# Tuning a minibinder against a Streptomyces CobW/HypB/UreG protein

The target is a Streptomyces protein containing a CobW/HypB/UreG nucleotide-binding domain, and the sequence used here may be just one domain of it. The binding site is a mostly helical surface where leucines lie alongside acidic side chains.

Target sequence: MQVHELSVAIVGGLHADARKAAVARLLADVPGSVALHHDLATAVAGTVVRTVSDAGGILSAGEAPLVNDCACCALREDLVPELRRLADAGQARLAIVELWDSVEPKAMAEVVTAGGLTVTGVLTAVDPALLLPYLGNGDDLAERGLAAAATDQRTVADTFARQLEYATVLALVDSPDADDEDRELLAQLHPTARQDSTSRPPTRPSTRRARCCRPRPTRTACPPSCGTGAAPSTRNGCTRRWRT

Starting binder, 94 residues: GLSRRRILILTFQNLLFLSNEMVINNDADSEEEKVRKYKMHKKIMFVVFSDLKMHLEEGKSLDELREAAKAKFGEENDEFINRSYDEAKKVLGL

Predicted starting complex, target first:
């Protein structure tokens, strides 16, 4: 059955503070909007917790059970039913789907579209100061607690690149640590994407995100300033984290 | 093959990995020298990136642009510059 009157905007990105700021801005600026978020980090407790929020706070919460120990699979099975529930309730005009850290927007846009819902925007939130550190970070997502399933062999760099590539809008936070070259690079990497600026909360450092800000692309050394990335890896990821 | 956007992103990633590999692999350098080299590599990467765009948009020769970059940045950077343009060619399938 076709769902009408509910538009879907997807907001993703590995820069969690930037992503949450972008969602908060949309909630504040768009009347009738709600945000739907599936927290894949809760999978260690056996379920994926979902929340629905508006500008005033959490409206509802629930759980999606794991399927074959796969948090991403739980998300895929839960997302469309929840979006249809929101559409059937008839009160929301925009559902903001906030993707968990490593979730890629292409796959989720396809899931939403296959469910008969309309995706009107795909946004990737970006902190310009973290752009180069994440683009060049060859660590496995699993090493950073960002795997979406037990078998996840993706790297930070490859995942972030796909998040940038697929987005039609880049939602930038105001970042005092970024220089003008970082901001200019985004415009040149994705010249057809619209860039929107989002105010950022003052409390910037994230514990795990800040620790992987330096690239770890080779098997021979760990940069001293960013985490423990000792194991060798490749940019293409899956085949033993090999650096040629 | 690859879309223009994918070519640009992948090339810049390849240059970042190359820079990190070359800076890390030089154990003789102090931490201050490694930072200096990385900052120079960043400037070179932006030139290579701009040149890749000129190649894609205007057909400018990457070989000629490489030689101009080597003249701009001095001989100490020749290896990184040569390898950077090789990475761009690789992404293009050249």
């Amino acid at each position: 059955m076709q769902v009408h009157e509910l538009s879907v905007a997807i907001v993703g990105g590995l820069h969690a503070d930037a992503r949450k700021a972008a969602v908060a801005r949309l909630l504040a600026d768009v009347p009738g909007s709600v945000a739907l978020h599936h927290d894949l980090a809760t999978a260690v407790a056996g379920t994926v917790v979902r929340t629905v929020s508006d500008a005033g706070g959490i409206l509802s919460a629930g759980e999606a059970p794991l399927v074959n120990d796969c948090a991403c699979c739980a998300l895929r099975e839960d997302l469309v039913p929840e979006l249809r529930r929101l559409a059937d309730a008839g009160q929301a005009r925009l559902a903001i789907v906030e993707l968990w850290d490593s979730v890629e927007p292409k796959a989720m846009a396809e899931v939403v579209t296959a469910g008969g819902l309309t995706v009107t925007g795909v946004l990737t939130a970006v902190d310009p100061a973290l752009l180069l550190p994440y683009l060049g970070n060859g660590d496995d997502l699993a090493e950073r607690g960002l795997a979406a399933a037990a078998t996840d062999q993706r790297t930070v760099a490859d995942t972030f690149a796909r998040q940038l590539e697929y987005a039609t809008v880049l939602a930038l936070v105001d970042s005092p640590d970024a220089d003008d070259e970082d901001r200019e690079l985004l415009a040149q990497l994705h010249p057809t994407a619209r860039q929107d600026s989002t105010s950022r909360p003052p409390t910037r450092p994230s514990t795990r995100r800040a620790r992987c800000c330096r690239p770890r692309p080779t098997r021979t050394a760990c940069p001293p300033s960013c985490g423990t990335g000792a194991a060798p890896s490749t940019r293409n990821g899956c085949t033993r984290r090999w650096r040629t | 093959g690859l879309s223009r956007r994918r070519i640009l992103i992948l090339t810049f990633q390849n240059l970042l990995f190359l820079s990190n590999e070359m800076v890390i692999n030089n154990d003789a350098d102090s931490e201050e020298e490694k930072v200096r080299k990385y900052k120079m590599h960043k400037k070179i990467m932006f030139v290579v990136f701009s040149d890749l765009k000129m190649h894609l948009e205007e057909g400018k020769s990457l070989d000629e642009l490489r030689e101009a970059a080597k003249a701009k940045f001095g001989e100490e950077n020749d290896e990184f510059i040569n390898r950077s343009y090789d990475e761009a060619k690789k992404v293009l399938g050249l």

The binder's first helix lies against target L132, L135, A157 and E165. Its second covers target L185 and L189 and reaches the acidic D179, E181 and D182.

Every structure and outcome here comes from a computer prediction of the interface, not from measurement. Each variant is compared with the template, meaning the best design so far.

## 1. What does leucine do at position 12?

With F12->L, predicted affinity increases sharply. The helix 1 phenylalanine rests against target L132 and L185, whereas leucine meets L132 and L135 as the binder repositions. The smaller, branched side chain probably fits better among these leucines. This variant becomes the template.

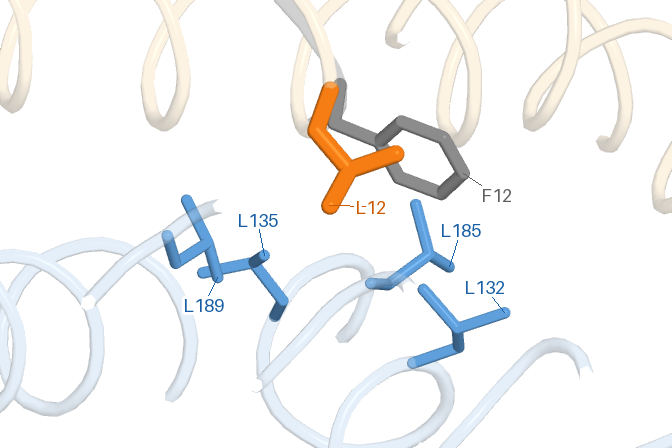
F12->L, with the old side chain in gray, the new one in orange, and target L132, L135, L185 and L189 in blue. Throughout, dashed lines are the polar contacts of just the one model drawn; the discussion ignores those that don't recur across predictions.

## 2. How does tryptophan fare at position 35?

V35->W leaves predicted binding about the same. The helix 2 valine has no consistent target partner, while tryptophan reaches target P215 and R216. That extra contact outside the main site brings no evident benefit, and valine stays.

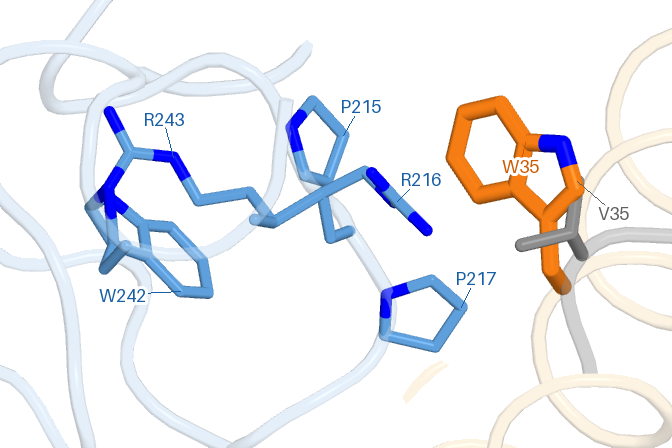
V35->W beside target P215, R216 and P217.

## 3. Does position 4 need its arginine?

Apparently not: R4->G is expected to neither help nor hurt. This helix 1 arginine only grazes target Q188, so glycine presumably has little to lose. The template is unchanged.

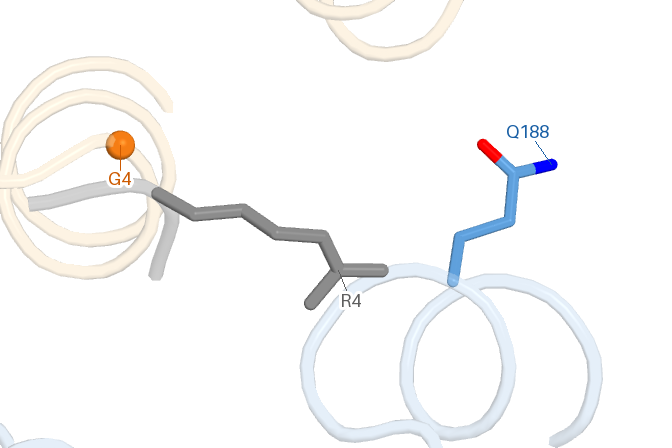
R4->G near target Q188.

## 4. What happens with methionine at 13 and tyrosine at 16?

The modelled interface deteriorates badly with Q13->M and L16->Y, both in helix 1. Glutamine hydrogen-bonds to the backbone of target L135 and A157; methionine touches both but cannot replace those bonds. Tyrosine keeps leucine's contacts with target L132 and G136 while trading L135 for P133. Lost polarity or added bulk could be responsible, and neither substitution is kept.

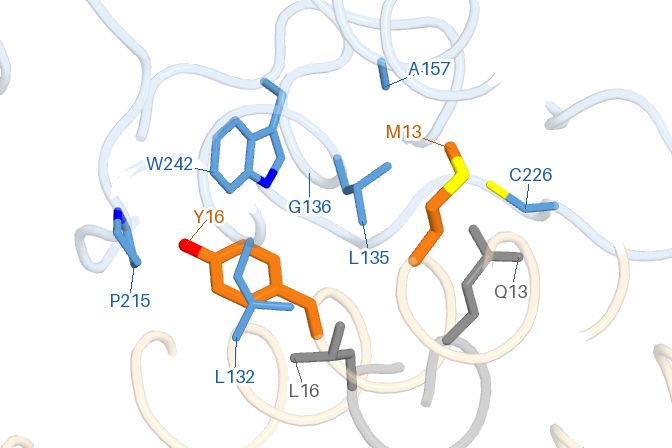
Q13->M and L16->Y with target L132, L135, G136 and A157.

## 5. Does a hydroxyl matter at position 46?

F46->Y makes little difference to predicted affinity. Both rings sit against target E184 and L185 from helix 2, and tyrosine adds a hydrogen bond to target Q188. That bond may merely replace one with water. The template keeps phenylalanine.

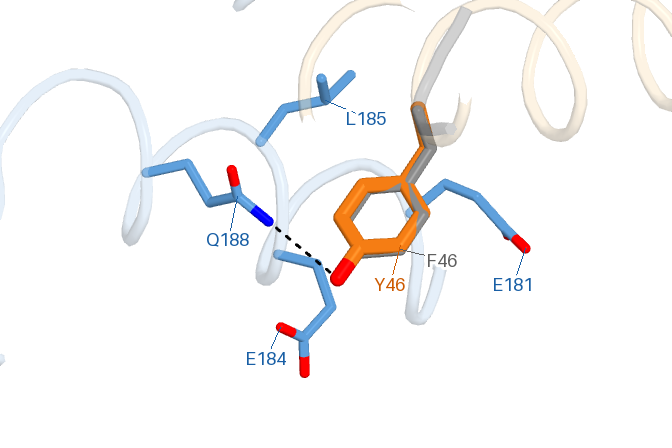
F46->Y among target E181, E184, L185 and Q188.

## 6. What about alanine at 16 and glutamine at 46?

Together, L16->A and F46->Q are predicted to boost binding. Alanine retains target L135 but gives up L132 and G136, and glutamine retains target E184 but gives up L185. As the binder resettles, its F17 gains target N137 and G138, and its Q13 exchanges bonds to the target backbone for one to D158.

A small residue at 16 may let helix 1 settle against the target loop, or a polar one at 46 may suit its acidic neighbours. The effects cannot be separated, and both substitutions enter the template.

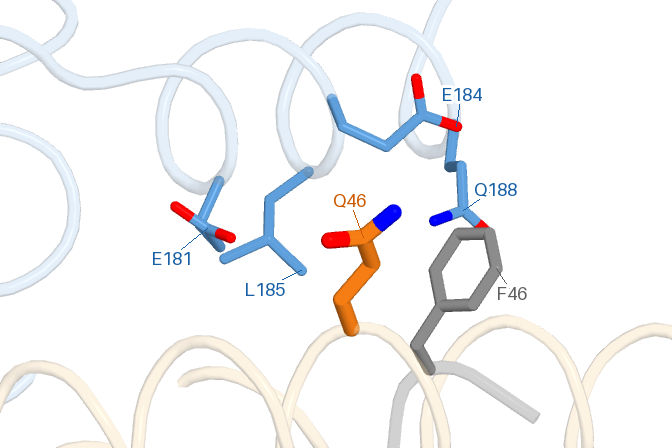
F46->Q with target E181, E184, L185 and Q188.

## 7. How do lysine at 5 and tyrosine at 17 compare?

Predicted binding holds level with R5->K and F17->Y. Lysine preserves arginine's hydrogen bonds to the backbone of target E165 and A167, adding one to L164 but losing contact with H190. Tyrosine still covers target G136, G138 and A157, exchanging N137 for C238 and R241. Both helix 1 replacements seem to do much the same job as the originals, and neither is adopted.

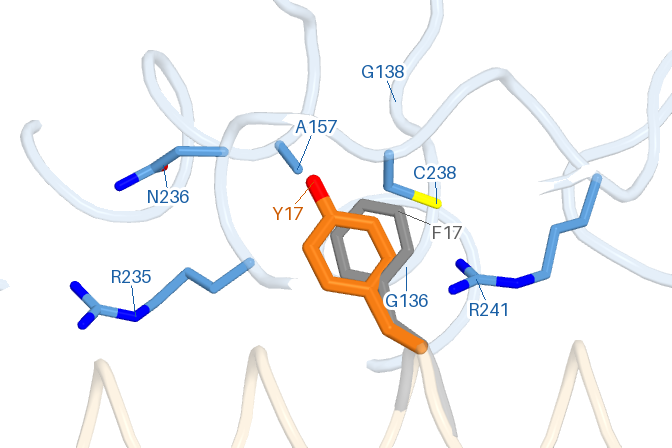
F17->Y near target G136, G138, A157, C238 and R241, with the old binder laid onto the new pose.

## 8. What do methionine at 13 and phenylalanine at 51 do?

The variant carrying Q13->M and D51->F is predicted to bind far worse. It cannot be placed reliably on the target, so its contacts are unknown. In the template, binder Q13 hydrogen-bonds to target D158, while D51 in helix 2 has no stable partner. Methionine at 13 now features in two large setbacks, which casts suspicion on it without isolating it. The template stands.

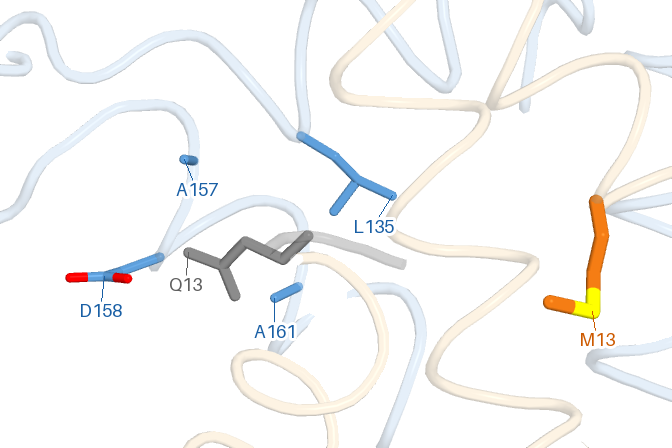
Q13->M near target L135, A157, D158 and A161, with the variant laid onto the earlier design's pose.

## 9. What does a positive charge do at position 46?

Q46->K has no appreciable effect on predicted affinity. Glutamine touches target E184, whereas lysine forms salt bridges with both E181 and E184. The cost of pulling charged groups away from water may offset their attraction. Glutamine remains.

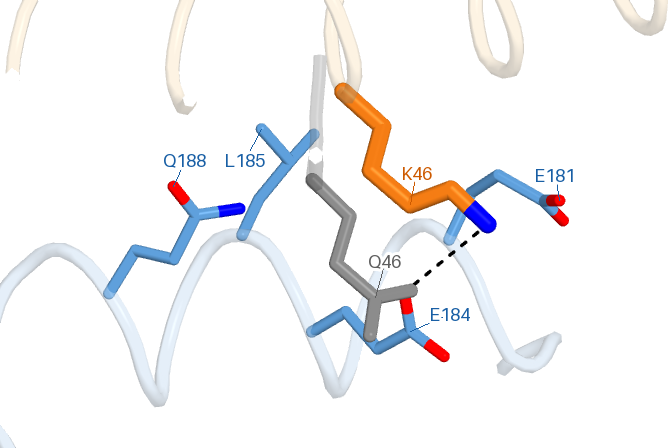
Q46->K beside target E181, E184, L185 and Q188.

## 10. Does position 42 need its lysine?

It seems so, since K42->G is expected to hurt. From helix 2, lysine lies against target L132 and E181 and forms salt bridges with D179 and D182. Glycine only brushes target E181 and R209. Losing both packing and charge pairing probably explains the decline, though glycine can also loosen a helix. Lysine stays.

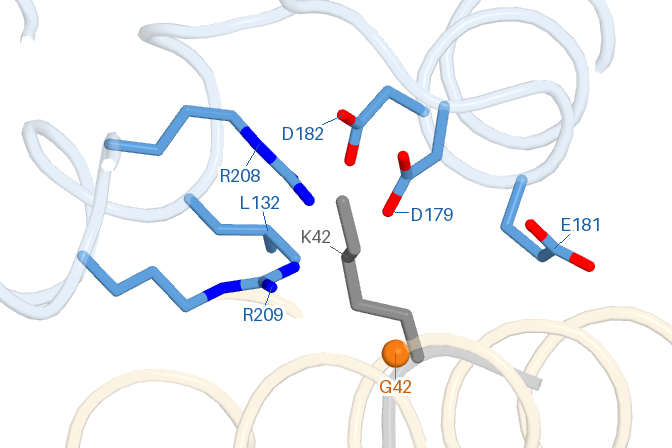
K42->G with target L132, D179, E181, D182 and R209.

## 11. What follows from glutamate at 38 and asparagine at 42?

Predicted affinity decreases steeply with Y38->E and K42->N, and no trustworthy arrangement of the complex emerges. In the template's helix 2, Y38 skims target L132 and P133, while K42 pairs with target D179 and D182. Removing a positive charge and adding a negative one near this acidic patch is plausibly unfavorable, though each substitution's share is unknown. Both are dropped.

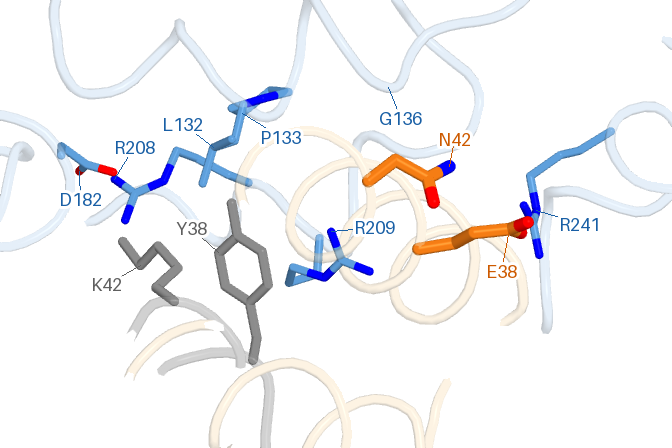
Y38->E and K42->N near target L132, P133 and D182, with the variant laid onto the earlier design's pose.

## 12. How does methionine fare at position 49?

The modelled interface improves with F49->M. The helix 2 phenylalanine presses against target L185, Q188 and L189, which methionine touches only lightly. Meanwhile, binder Q13 returns from target D158 to the backbone of L135 and A157, and binder K53 loses a hydrogen bond to target Q188. A slimmer, flexible side chain may let the binder seat more comfortably. This variant is the new template.

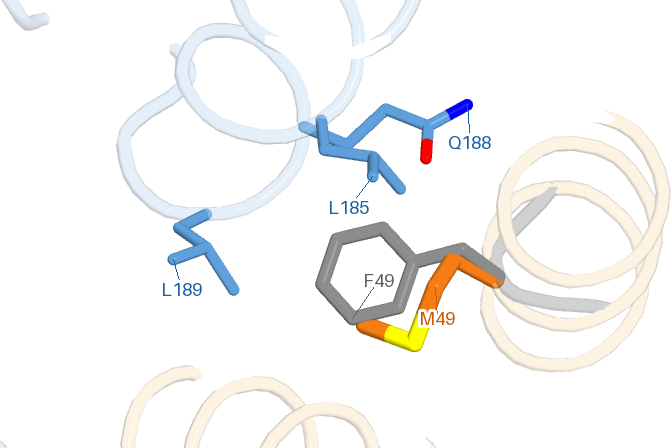
F49->M beside target L185, Q188 and L189, with the old binder laid onto the new pose.

## 13. What does an aromatic ring do at position 21?

E21->Y is predicted to bind about as well as the template. The helix 1 glutamate makes no lasting contact, while tyrosine reaches target W242, and binder L10 picks up target R235. These contacts beyond the main site appear to count for little, so glutamate stays.

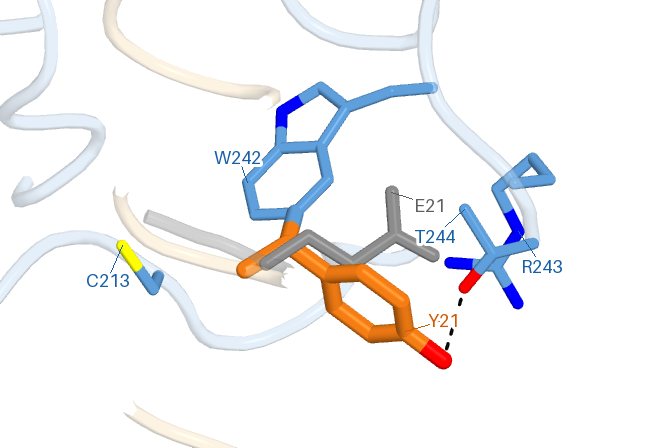
E21->Y near target C213, W242, R243 and T244.

## 14. What happens with alanine at 12 and tyrosine at 16?

L12->A with A16->Y is predicted to diminish binding greatly. Leucine nestles among target L132, L135, L185 and L189, but alanine scarcely reaches the last three. Tyrosine leans more firmly than alanine on target L132 and G136, while binder F17 loses target N137 and G138. An underfilled hydrophobic patch, crowding at 16, or both could explain this. Neither substitution is carried forward.

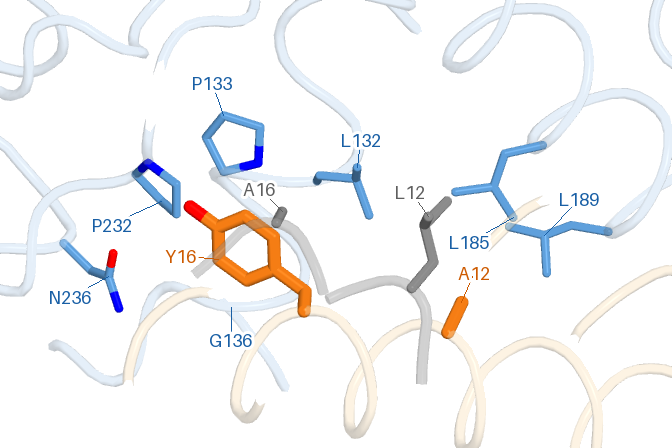
L12->A and A16->Y among target L132, G136, L185 and L189.

## 15. Does reversing the charge at position 21 matter?

With E21->K, predicted affinity is essentially unchanged. Neither side chain holds a contact with the target, which probably explains the indifference. Binder Q13 switches back to target D158 with no evident consequence. The template is retained.

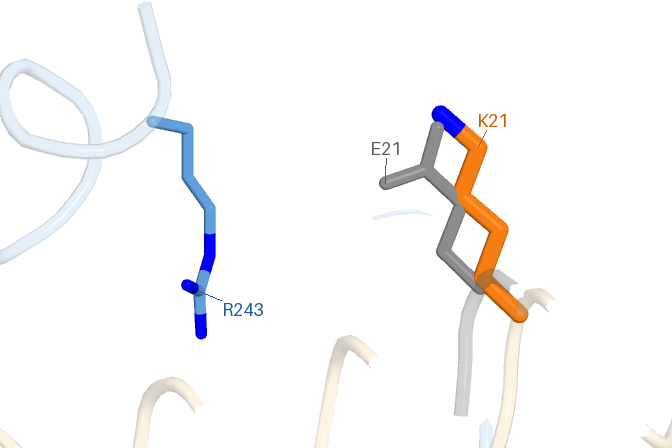
E21->K near target R243.

## 16. How does histidine fare at position 8?

The modelled interface is about as good with L8->H as without it. Both side chains only skim target Q188 and L189 from helix 1, suggesting a tolerant position at the rim. Leucine is kept.

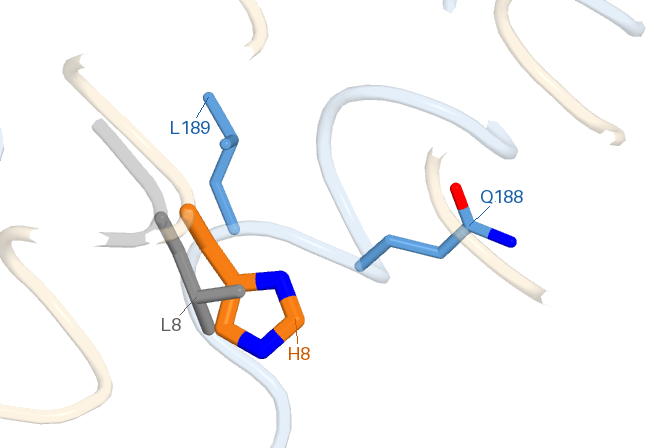
L8->H beside target Q188 and L189.

## 17. What does leucine do at position 87?

E87->L is expected to be neutral. The position lies in helix 4, and neither glutamate nor leucine engages the target consistently, so the substitution has little to act on. It is not adopted.

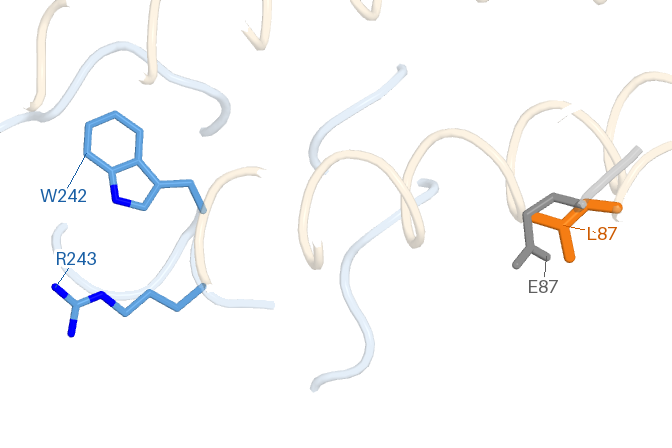
E87->L with target W242 and R243.

## What this target wants from a binder

The best design overall carries F12->L, L16->A, F46->Q and F49->M. It is predicted to bind far better than the start, and its interface is modelled with confidence.

Final sequence: GLSRRRILILTLQNLAFLSNEMVINNDADSEEEKVRKYKMHKKIMQVVMSDLKMHLEEGKSLDELREAAKAKFGEENDEFINRSYDEAKKVLGL

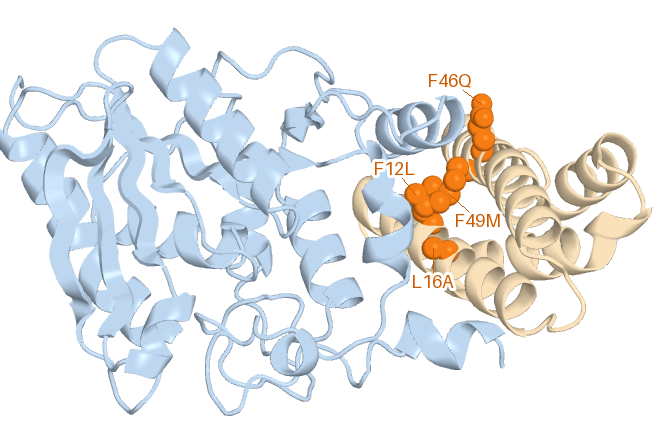
The whole final complex, with the target in pale blue, the binder in pale orange and side chains that differ from the start as orange spheres.

The predictions favor moderately sized hydrophobic side chains over the target's leucines. Leucine at binder position 12 and methionine at 49 each outperform phenylalanine, and binder I9 and M45 complete this packing. Binder F17 covers the target loop from G136 to G138. Alanine at 16 and glutamine at 46 are favored as a pair, although lysine serves about as well at 46.

Around this core, the models favor well-placed polar groups. Binder R5 hydrogen-bonds to the target backbone at E165 and A167, and binder Q13 does so at L135 and A157. Lysine at 42 pairs with target D179 and D182, flanked by salt bridges from binder K39 and K43.

The predictions argue against removing that lysine at 42. They also caution against methionine at 13, tyrosine at 16, alanine at 12 and glutamate at 38, though these appear only in double substitutions. Aromatic residues reaching beyond the main site offer no clear predicted gain: fit within the site appears to matter more than added contact.